# Nanobody mutations against a stress-response A/B barrel protein

The target is a stress-response A/B barrel domain-containing protein from Actinomycetes.

Target sequence: MTVHMGMLTLVETSTLADRESIRDGLEALVGVVPGLEKADVHFDLGLKDGNAALVFAMTFDSEESWRGYGAHPAHVAVIQERIAPVLASKSFVQIDGPLA

Starting nanobody, numbered sequentially along the chain: QVQLVESGGGLVQAGDSLRVSCAGSGFTFSDAVGGWFRQAPGKEREFVASILQDEKTDYADSVRGRFTISRDNAESMMYLQMNSLKPEDTAVYYCAAYQVSEDDDDWGKIILYWGQGTQVTVSS

The two are predicted to dock like this:
């Protein structure tokens, strides 16, 4: 299993609705993108200034499935419509799964 | 300028077939991933079908076995053949295209192009 994790920092003008839109879009990819088994998306608690706005963990059955996810139009649509308009920065890692 | 133009939408009866088309211009069509999405009134746009540069396809479960996506790179066309149409297939259908970036971590530079949409209405 391969887990693709990311932390997204959003622009200051972003809202709770923007974070919810991103979460809903990423969660909706399960059952659409081949090999995507799970999408875990959580919002930052706001306990310190400067934190990322949210974290996601996308669990794939294989590295090959993760590579296909990048090109899948459903994923690209989530990026272009929900993430890119409010994105300030991002950080990614791919690790062995599953997460505990 | 990149353009995608849909055609072939209309009003049909449940059980009918309909073919919608997407004409692309202003980019190298054979390098692009193609897709169809749809949006019903009051709902978010949803994925319907995709076709890769090598013509590998994928479909939403709600249309699998009824809809067929295809492409003609020589004519810069993409098609969606919709068979056994149901009232719940009523939506505006949008074609989409983009070139896959080798570095998909550069999300600010990914450009997904959309057509204007074509209305498909299926009456019972």
């Amino acid at each position: 299993m391969t887990v693709h994790m990311g932390m997204l920092t959003l622009v200051e003008t972003s809202t709770l609705a923007d974070r919810e839109s991103i979460r809903d879009g990423l969660e909706a990819l399960v059952g659409v993108v081949p090999g995507l088994e799970k999408a875990d998306v959580h919002f930052d608690l706001g306990l310190k200034d400067g934190n990322a706005a949210l974290v996601f963990a996308m669990t794939f059955d294989s590295e090959e499935s993760w590579r296909g996810y990048g090109a899948h139009p459903a994923h690209v649509a989530v990026i272009q419509e929900r993430i890119a308009p409010v994105l300030a920065s991002k950080s990614f890692v791919q690790i062995d799964g599953p997460l505990a | 300028q990149v353009q995608l133009v849909e055609s072939g939408g209309g009003l049909v009866q449940a059980g009918d077939s309909l073919r919608v088309s997407c004409a692309g211009s202003g980019f190298t069509f054979s390098d692009a991933v193609g897709g169809w999405f749809r949006q019903a009134p009051g709902k978010e746009r949803e994925f319907v079908a995709s076709i890769l540069q090598d013509e590998k396809t994928d479909y939403a479960d709600s249309v699998r076995g009824r809809f067929t996506i295809s492409r003609d790179n020589a004519e810069s066309m993409m098609y969606l053949q919709m068979n056994s149409l149901k009232p719940e297939d009523t939506a505006v259908y949008y074609c989409a295209a983009y070139q896959v970036s080798e570095d998909d971590d550069d999300w600010g530079k990914i450009i997904l192009y959309w057509g204007q949409g074509t209305q498909v209405t299926v009456s019972s």

All structures and effects on binding are computed predictions, not measurements.

Variant 1. The nanobody mutations are G to L at position 34 (CDR1) and Y to F at position 98 (CDR3). G34 grazes target P73, while Y98 packs against target A71, P73 and V76 and hydrogen-bonds to the A71 backbone. Predicted affinity rises, and both mutations enter the baseline. L34 remains peripheral, and F98 keeps the packing without the hydrogen bond, suggesting that this nonpolar patch needs no hydroxyl.

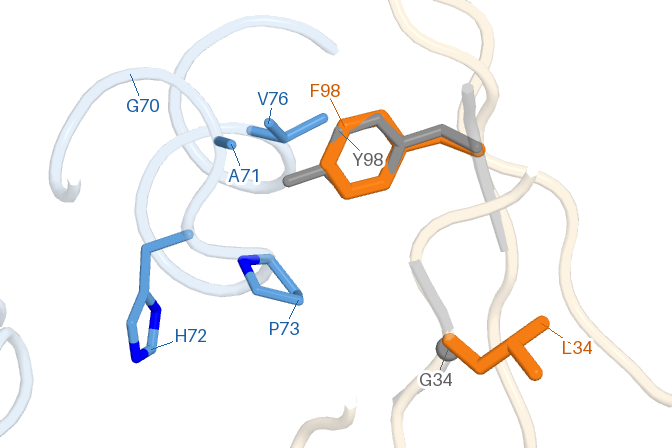
Y98F and G34L near target A71, P73 and V76, with old side chains gray, new ones orange and target residues blue. The close-ups each come from a single predicted structure, whose polar contacts are dashed; the text goes by what most predictions agree on, which may be fewer bonds.

Variant 2. CDR2 changes from S to D at position 50 and D to A at position 58. S50 lies against target P73; D58 touches target P34 and hydrogen-bonds to H72. Predicted binding is greatly reduced, and the complex cannot be modelled reliably. Burying a charge against proline or losing the bond to histidine could be responsible.

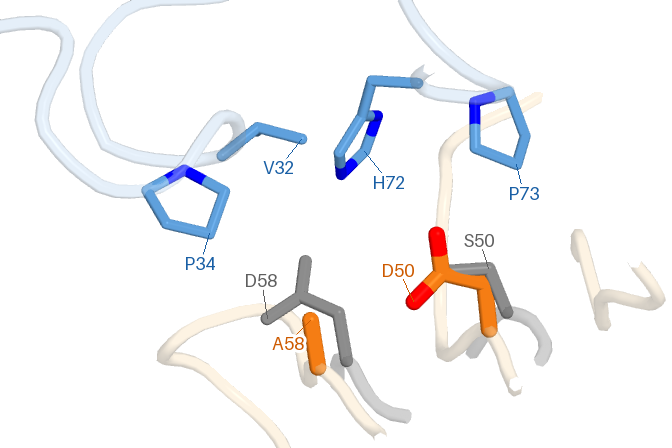
D58A and S50D beside target P34, H72 and P73.

Variant 3. Two CDR3 mutations are combined: W to Y at position 107 and I to P at position 110. W107 rests on target I79, I83, K90 and F92, and I110 on V76. Predicted affinity falls. Both positions keep their partners, and Y107 adds target L87, so the contacts alone do not explain the decline.

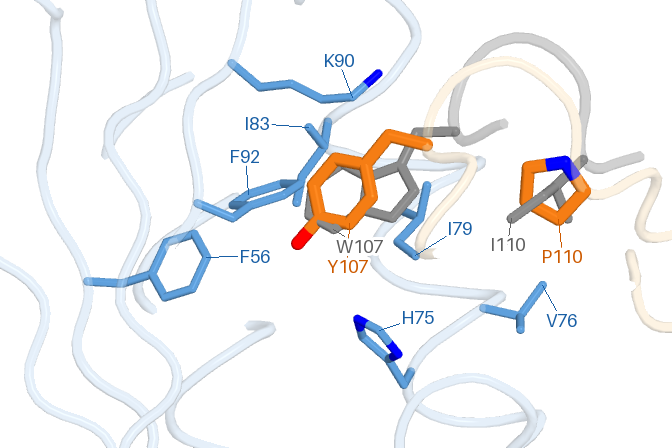
W107Y and I110P with target V76, I79, I83 and F92.

Variant 4. The single mutation is I to Y at position 111, a CDR3 residue that only brushes target Q80. Predicted affinity falls sharply. Y111 finds no stable partner. Despite some gains elsewhere, nanobody F37 loses target P73 and A74, and nanobody L112 loses V76, so the bulkier ring probably disturbs the fit indirectly.

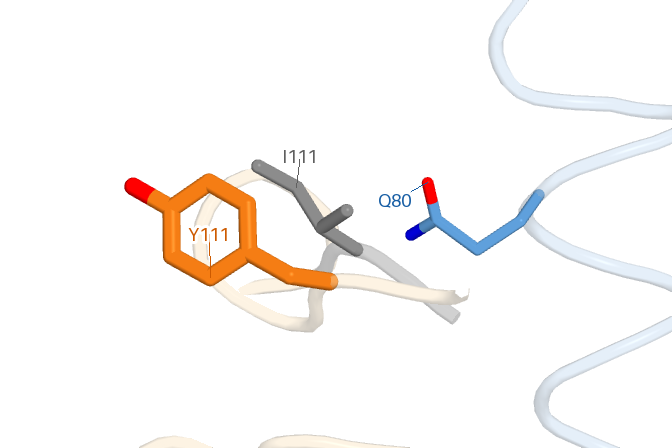
I111Y near target Q80.

Variant 5. D to P at position 104, which has no stable target contact, accompanies W to Y at position 107, on the hydrophobic patch around target I83. Predicted binding is reduced. P104 reaches target G70, and Y107 again adds L87. Tyrosine is shared with variant 3, hinting that its hydroxyl suits this patch poorly.

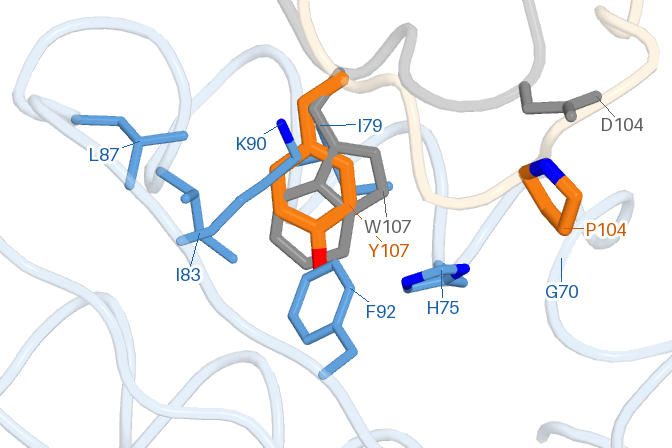
W107Y and D104P with target G70, I79, I83 and L87.

Variant 6. CDR3 receives V to P at position 100, D to P at position 104 and W to F at position 107. Of the old residues, only W107 steadily touches the target. Predicted binding is improved, and all three mutations join the baseline. P100 makes no lasting contact, P104 grazes target G70, and F107 holds the hydrophobic patch, adding L87. The prolines may stiffen the loop usefully, although no mutation is isolated.

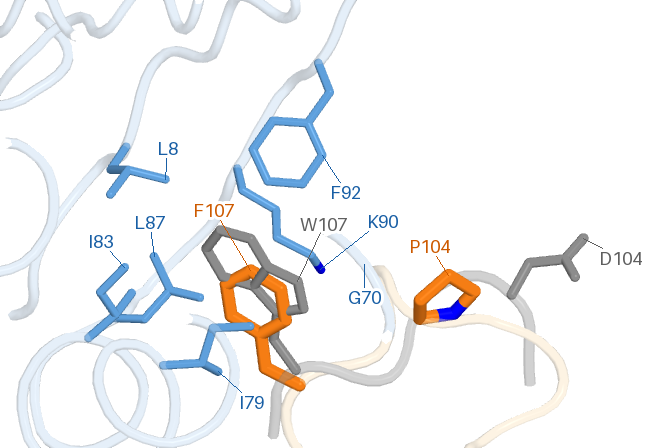
W107F and D104P with target G70, I83, L87 and F92.

Variant 7. The mutations are L to M at position 34, at the edge of target P73, and D to S at position 58, which engages target P34 and H72. Predicted affinity falls. M34 has no stable contact, and S58 keeps the hydrogen bond to H72 but loses P34. Serine may be too short to fill both roles.

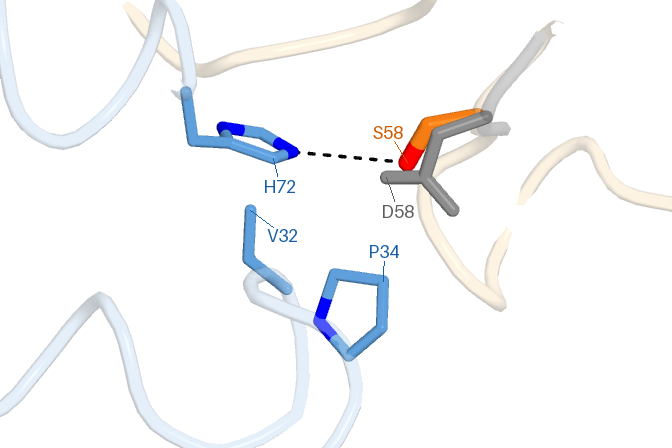
D58S beside target V32, P34 and H72.

Variant 8. S to P at position 101, which lacks a steady target partner, is paired with F to W at position 107, on target I79, I83, L87, K90 and F92. Predicted affinity rises, making this the baseline. Neither position changes partners. Further loop stiffening or fuller coverage by the larger ring could account for the gain.

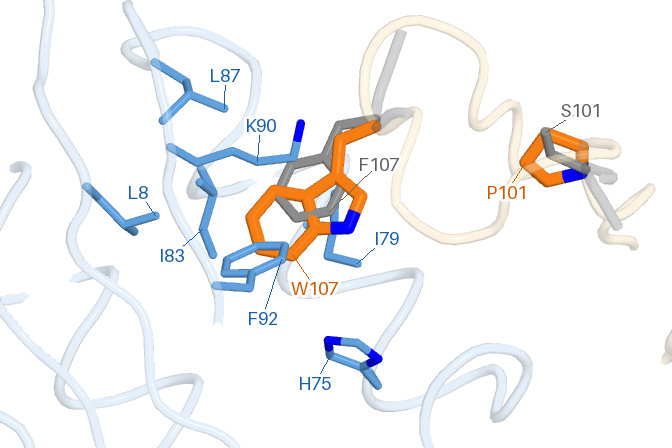
F107W and S101P with target I79, I83, L87 and F92.

Variant 9. F to M at position 98, now against target A71 and V76, is combined with W to F at position 107, on the hydrophobic patch. A large drop in predicted affinity follows. F107 keeps the same partners, M98 adds target P73, and new contacts appear elsewhere. The cause is therefore unclear, though flexible methionine may substitute poorly for a rigid ring.

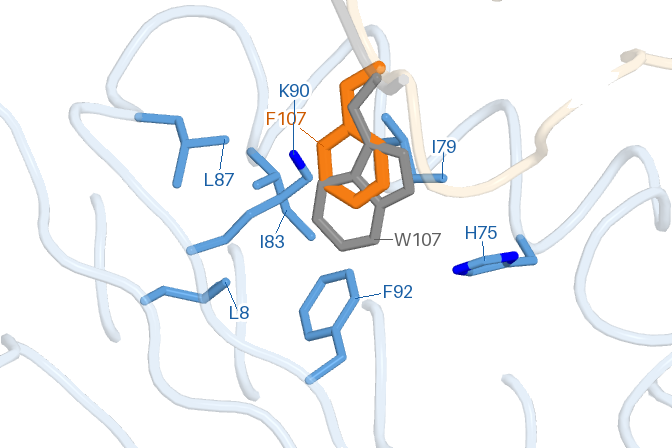
W107F with target I79, I83, L87 and F92.

Variant 10. The mutations are D to Y at position 105 and L to D at position 112. D105 touches target F92, and L112 touches V76 and A77; their backbones hydrogen-bond to target K90 and Q80, respectively. Predicted binding is greatly reduced, with no dependable binding arrangement. A charge on the nonpolar helix face is plausibly costly, as is extra bulk beside the strand.

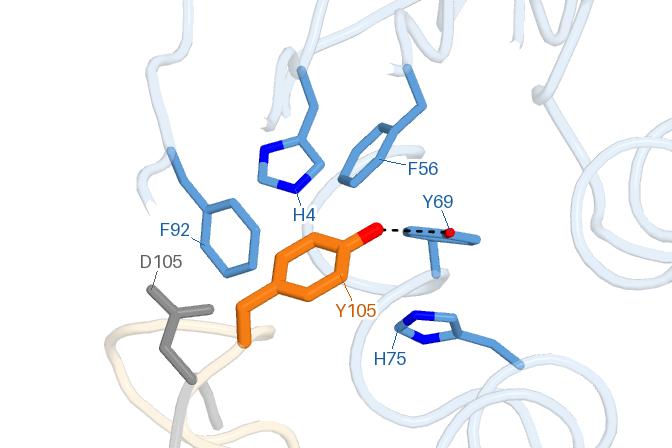
D105Y near target H4, Y69 and F92.

Variant 11. V to L at position 33, against target P73, accompanies D to S at position 105, beside target K90 and F92. Predicted affinity falls steeply. L33 shifts to target A71, and nanobody F37 loses P73. S105 keeps the backbone bond but loses F92, which may contribute to the decline.

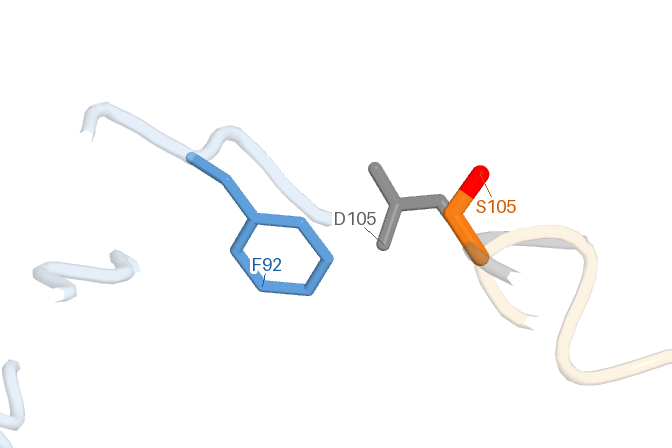
D105S beside target F92.

Variant 12. The mutations are V to D at position 33, F to M at position 98 and D to T at position 105. The old residues touch target P73, the A71/V76 pair and the K90/F92 strand, respectively. Predicted binding is reduced. D33 loses steady contact, M98 trades A71 for P73, and T105 loses F92. Nanobody L112 also loses target V76 and its bond to Q80, so the cost may be spread across several sites.

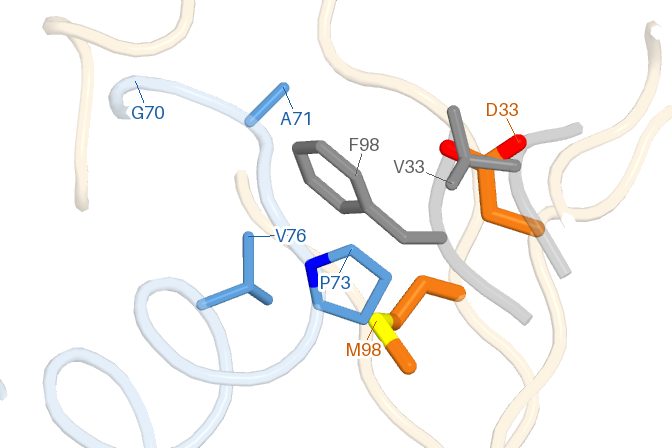
F98M and V33D with target A71, P73 and V76.

Variant 13. K to I at position 56 and Q to P at position 99, both without stable target contacts, join D to E at position 105, beside target K90 and F92. Predicted affinity falls. I56 and P99 gain no partners, and E105 keeps the backbone bond but loses F92. Charge alone may not suffice there, although P99 could also distort the loop.

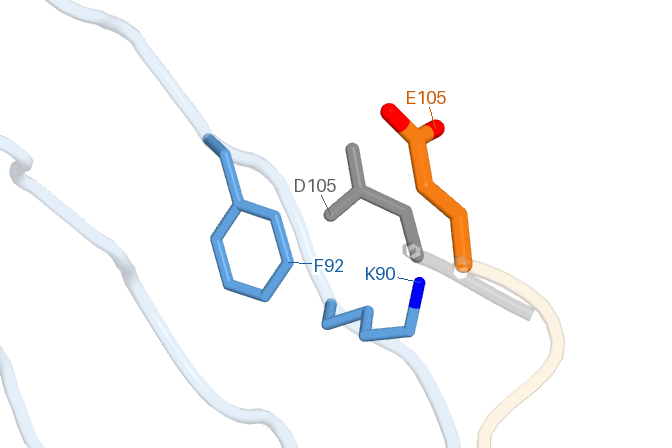
D105E beside target K90 and F92.

Variant 14. L to R at position 34, grazing target P73, is paired with D to L at position 105, on the K90/F92 strand of the target. Predicted binding is much reduced. Both positions keep their contacts, while the backbone bond to target Q80 passes from nanobody L112 to I110. These small shifts offer no clear explanation.

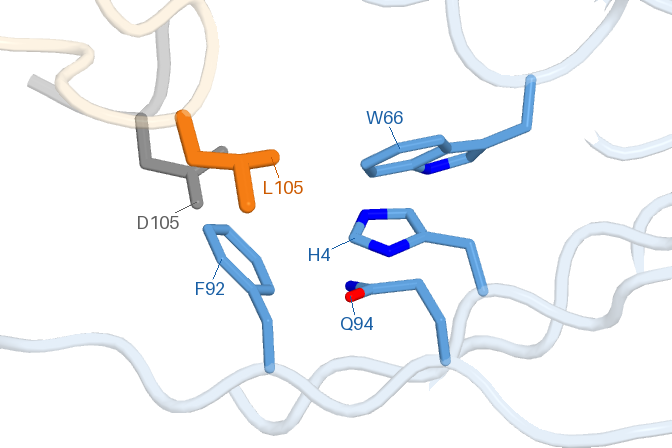
D105L near target H4, W66 and F92.

Variant 15. F to M at position 98, on target A71 and V76, accompanies L to Y at position 112, on target V76, A77 and Q80. Predicted affinity drops markedly. M98 keeps its partners. Y112 adds packing on target P73 and Q80 and hydrogen-bonds to the P73 backbone, but the backbone bond to Q80 disappears. The ring may crowd the helix, though M98 also recurs in weaker variants.

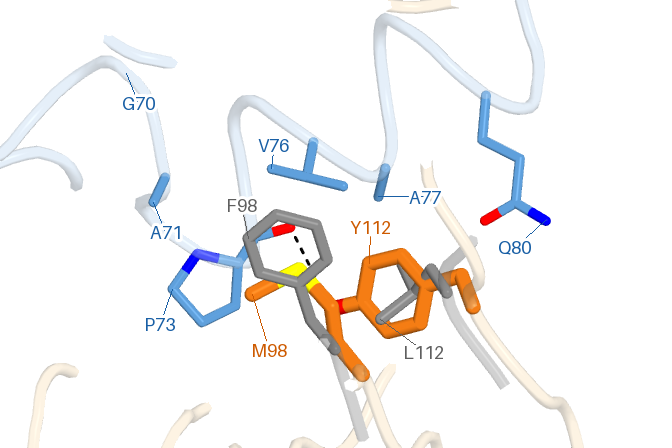
L112Y and F98M with target A71, P73, V76 and Q80.

Variant 16. The only mutation is V to H at position 33, which rests on target P73. Predicted binding is improved, and H33 enters the baseline. It packs against target A71, and nanobody L52 replaces F37 on P73. The backbone bond to target Q80 moves from nanobody L112 to W107, and I110 gains packing on Q80. Since L33 also reaches A71, the benefit may lie in this wider resettling.

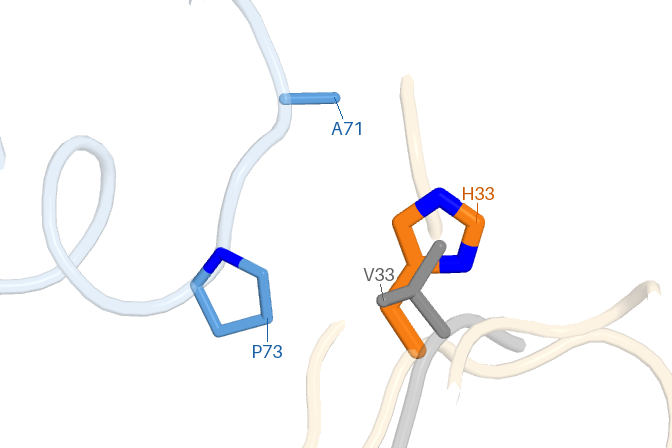
V33H beside target A71 and P73.

Variant 17. L to G at position 34, at the edge of target P73, is combined with W to Q at position 107. W107 spans target L8, I79, I83, L87, K90 and F92 and has a backbone bond to Q80. Predicted affinity falls sharply. G34 still grazes P73, but Q107 touches only target G70, and nanobody H33, L52 and P104 lose their packing. A polar amide probably cannot anchor the loop on the hydrophobic patch.

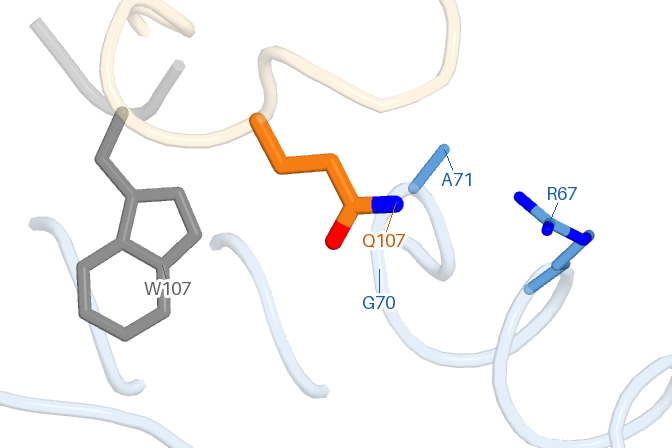
W107Q near target R67, G70 and A71, with the old binder superposed on the new pose.

The best design is variant 16, with a confidently modelled interface and much higher predicted affinity than the starting nanobody. It carries H33, L34, F98, P100, P101 and P104, with W107 restored.

Final sequence: QVQLVESGGGLVQAGDSLRVSCAGSGFTFSDAHLGWFRQAPGKEREFVASILQDEKTDYADSVRGRFTISRDNAESMMYLQMNSLKPEDTAVYYCAAFQPPEDPDDWGKIILYWGQGTQVTVSS

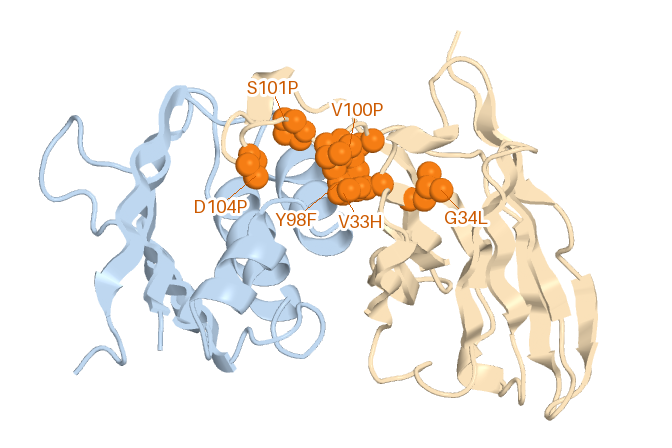
The final complex, with the target pale blue, the nanobody pale orange and side chains that differ from the start as orange spheres.

The predictions favor a large hydrophobic ring at nanobody position 107, preferably tryptophan, over the target patch around I79, I83, L87 and F92. Along target residues 71 to 80, they favor histidine at nanobody position 33, phenylalanine at 98, small uncharged S50, and aliphatic I110 and L112. Nanobody D58 is best kept against target P34 and H72, and D105 beside K90 and F92. The untested framework residues F37, F47 and W114 add packing, while E44 forms a salt bridge with target R82. Prolines at nanobody positions 100, 101 and 104 accompany predicted gains, possibly by restraining CDR3.

The predictions disfavor tyrosine at nanobody position 111 and, less certainly because these mutations are only tested in combination, tyrosine or glutamine at 107, methionine at 98, tyrosine at 112, acidic residues at 33, 50 or 112, and every replacement tried at 58 or 105.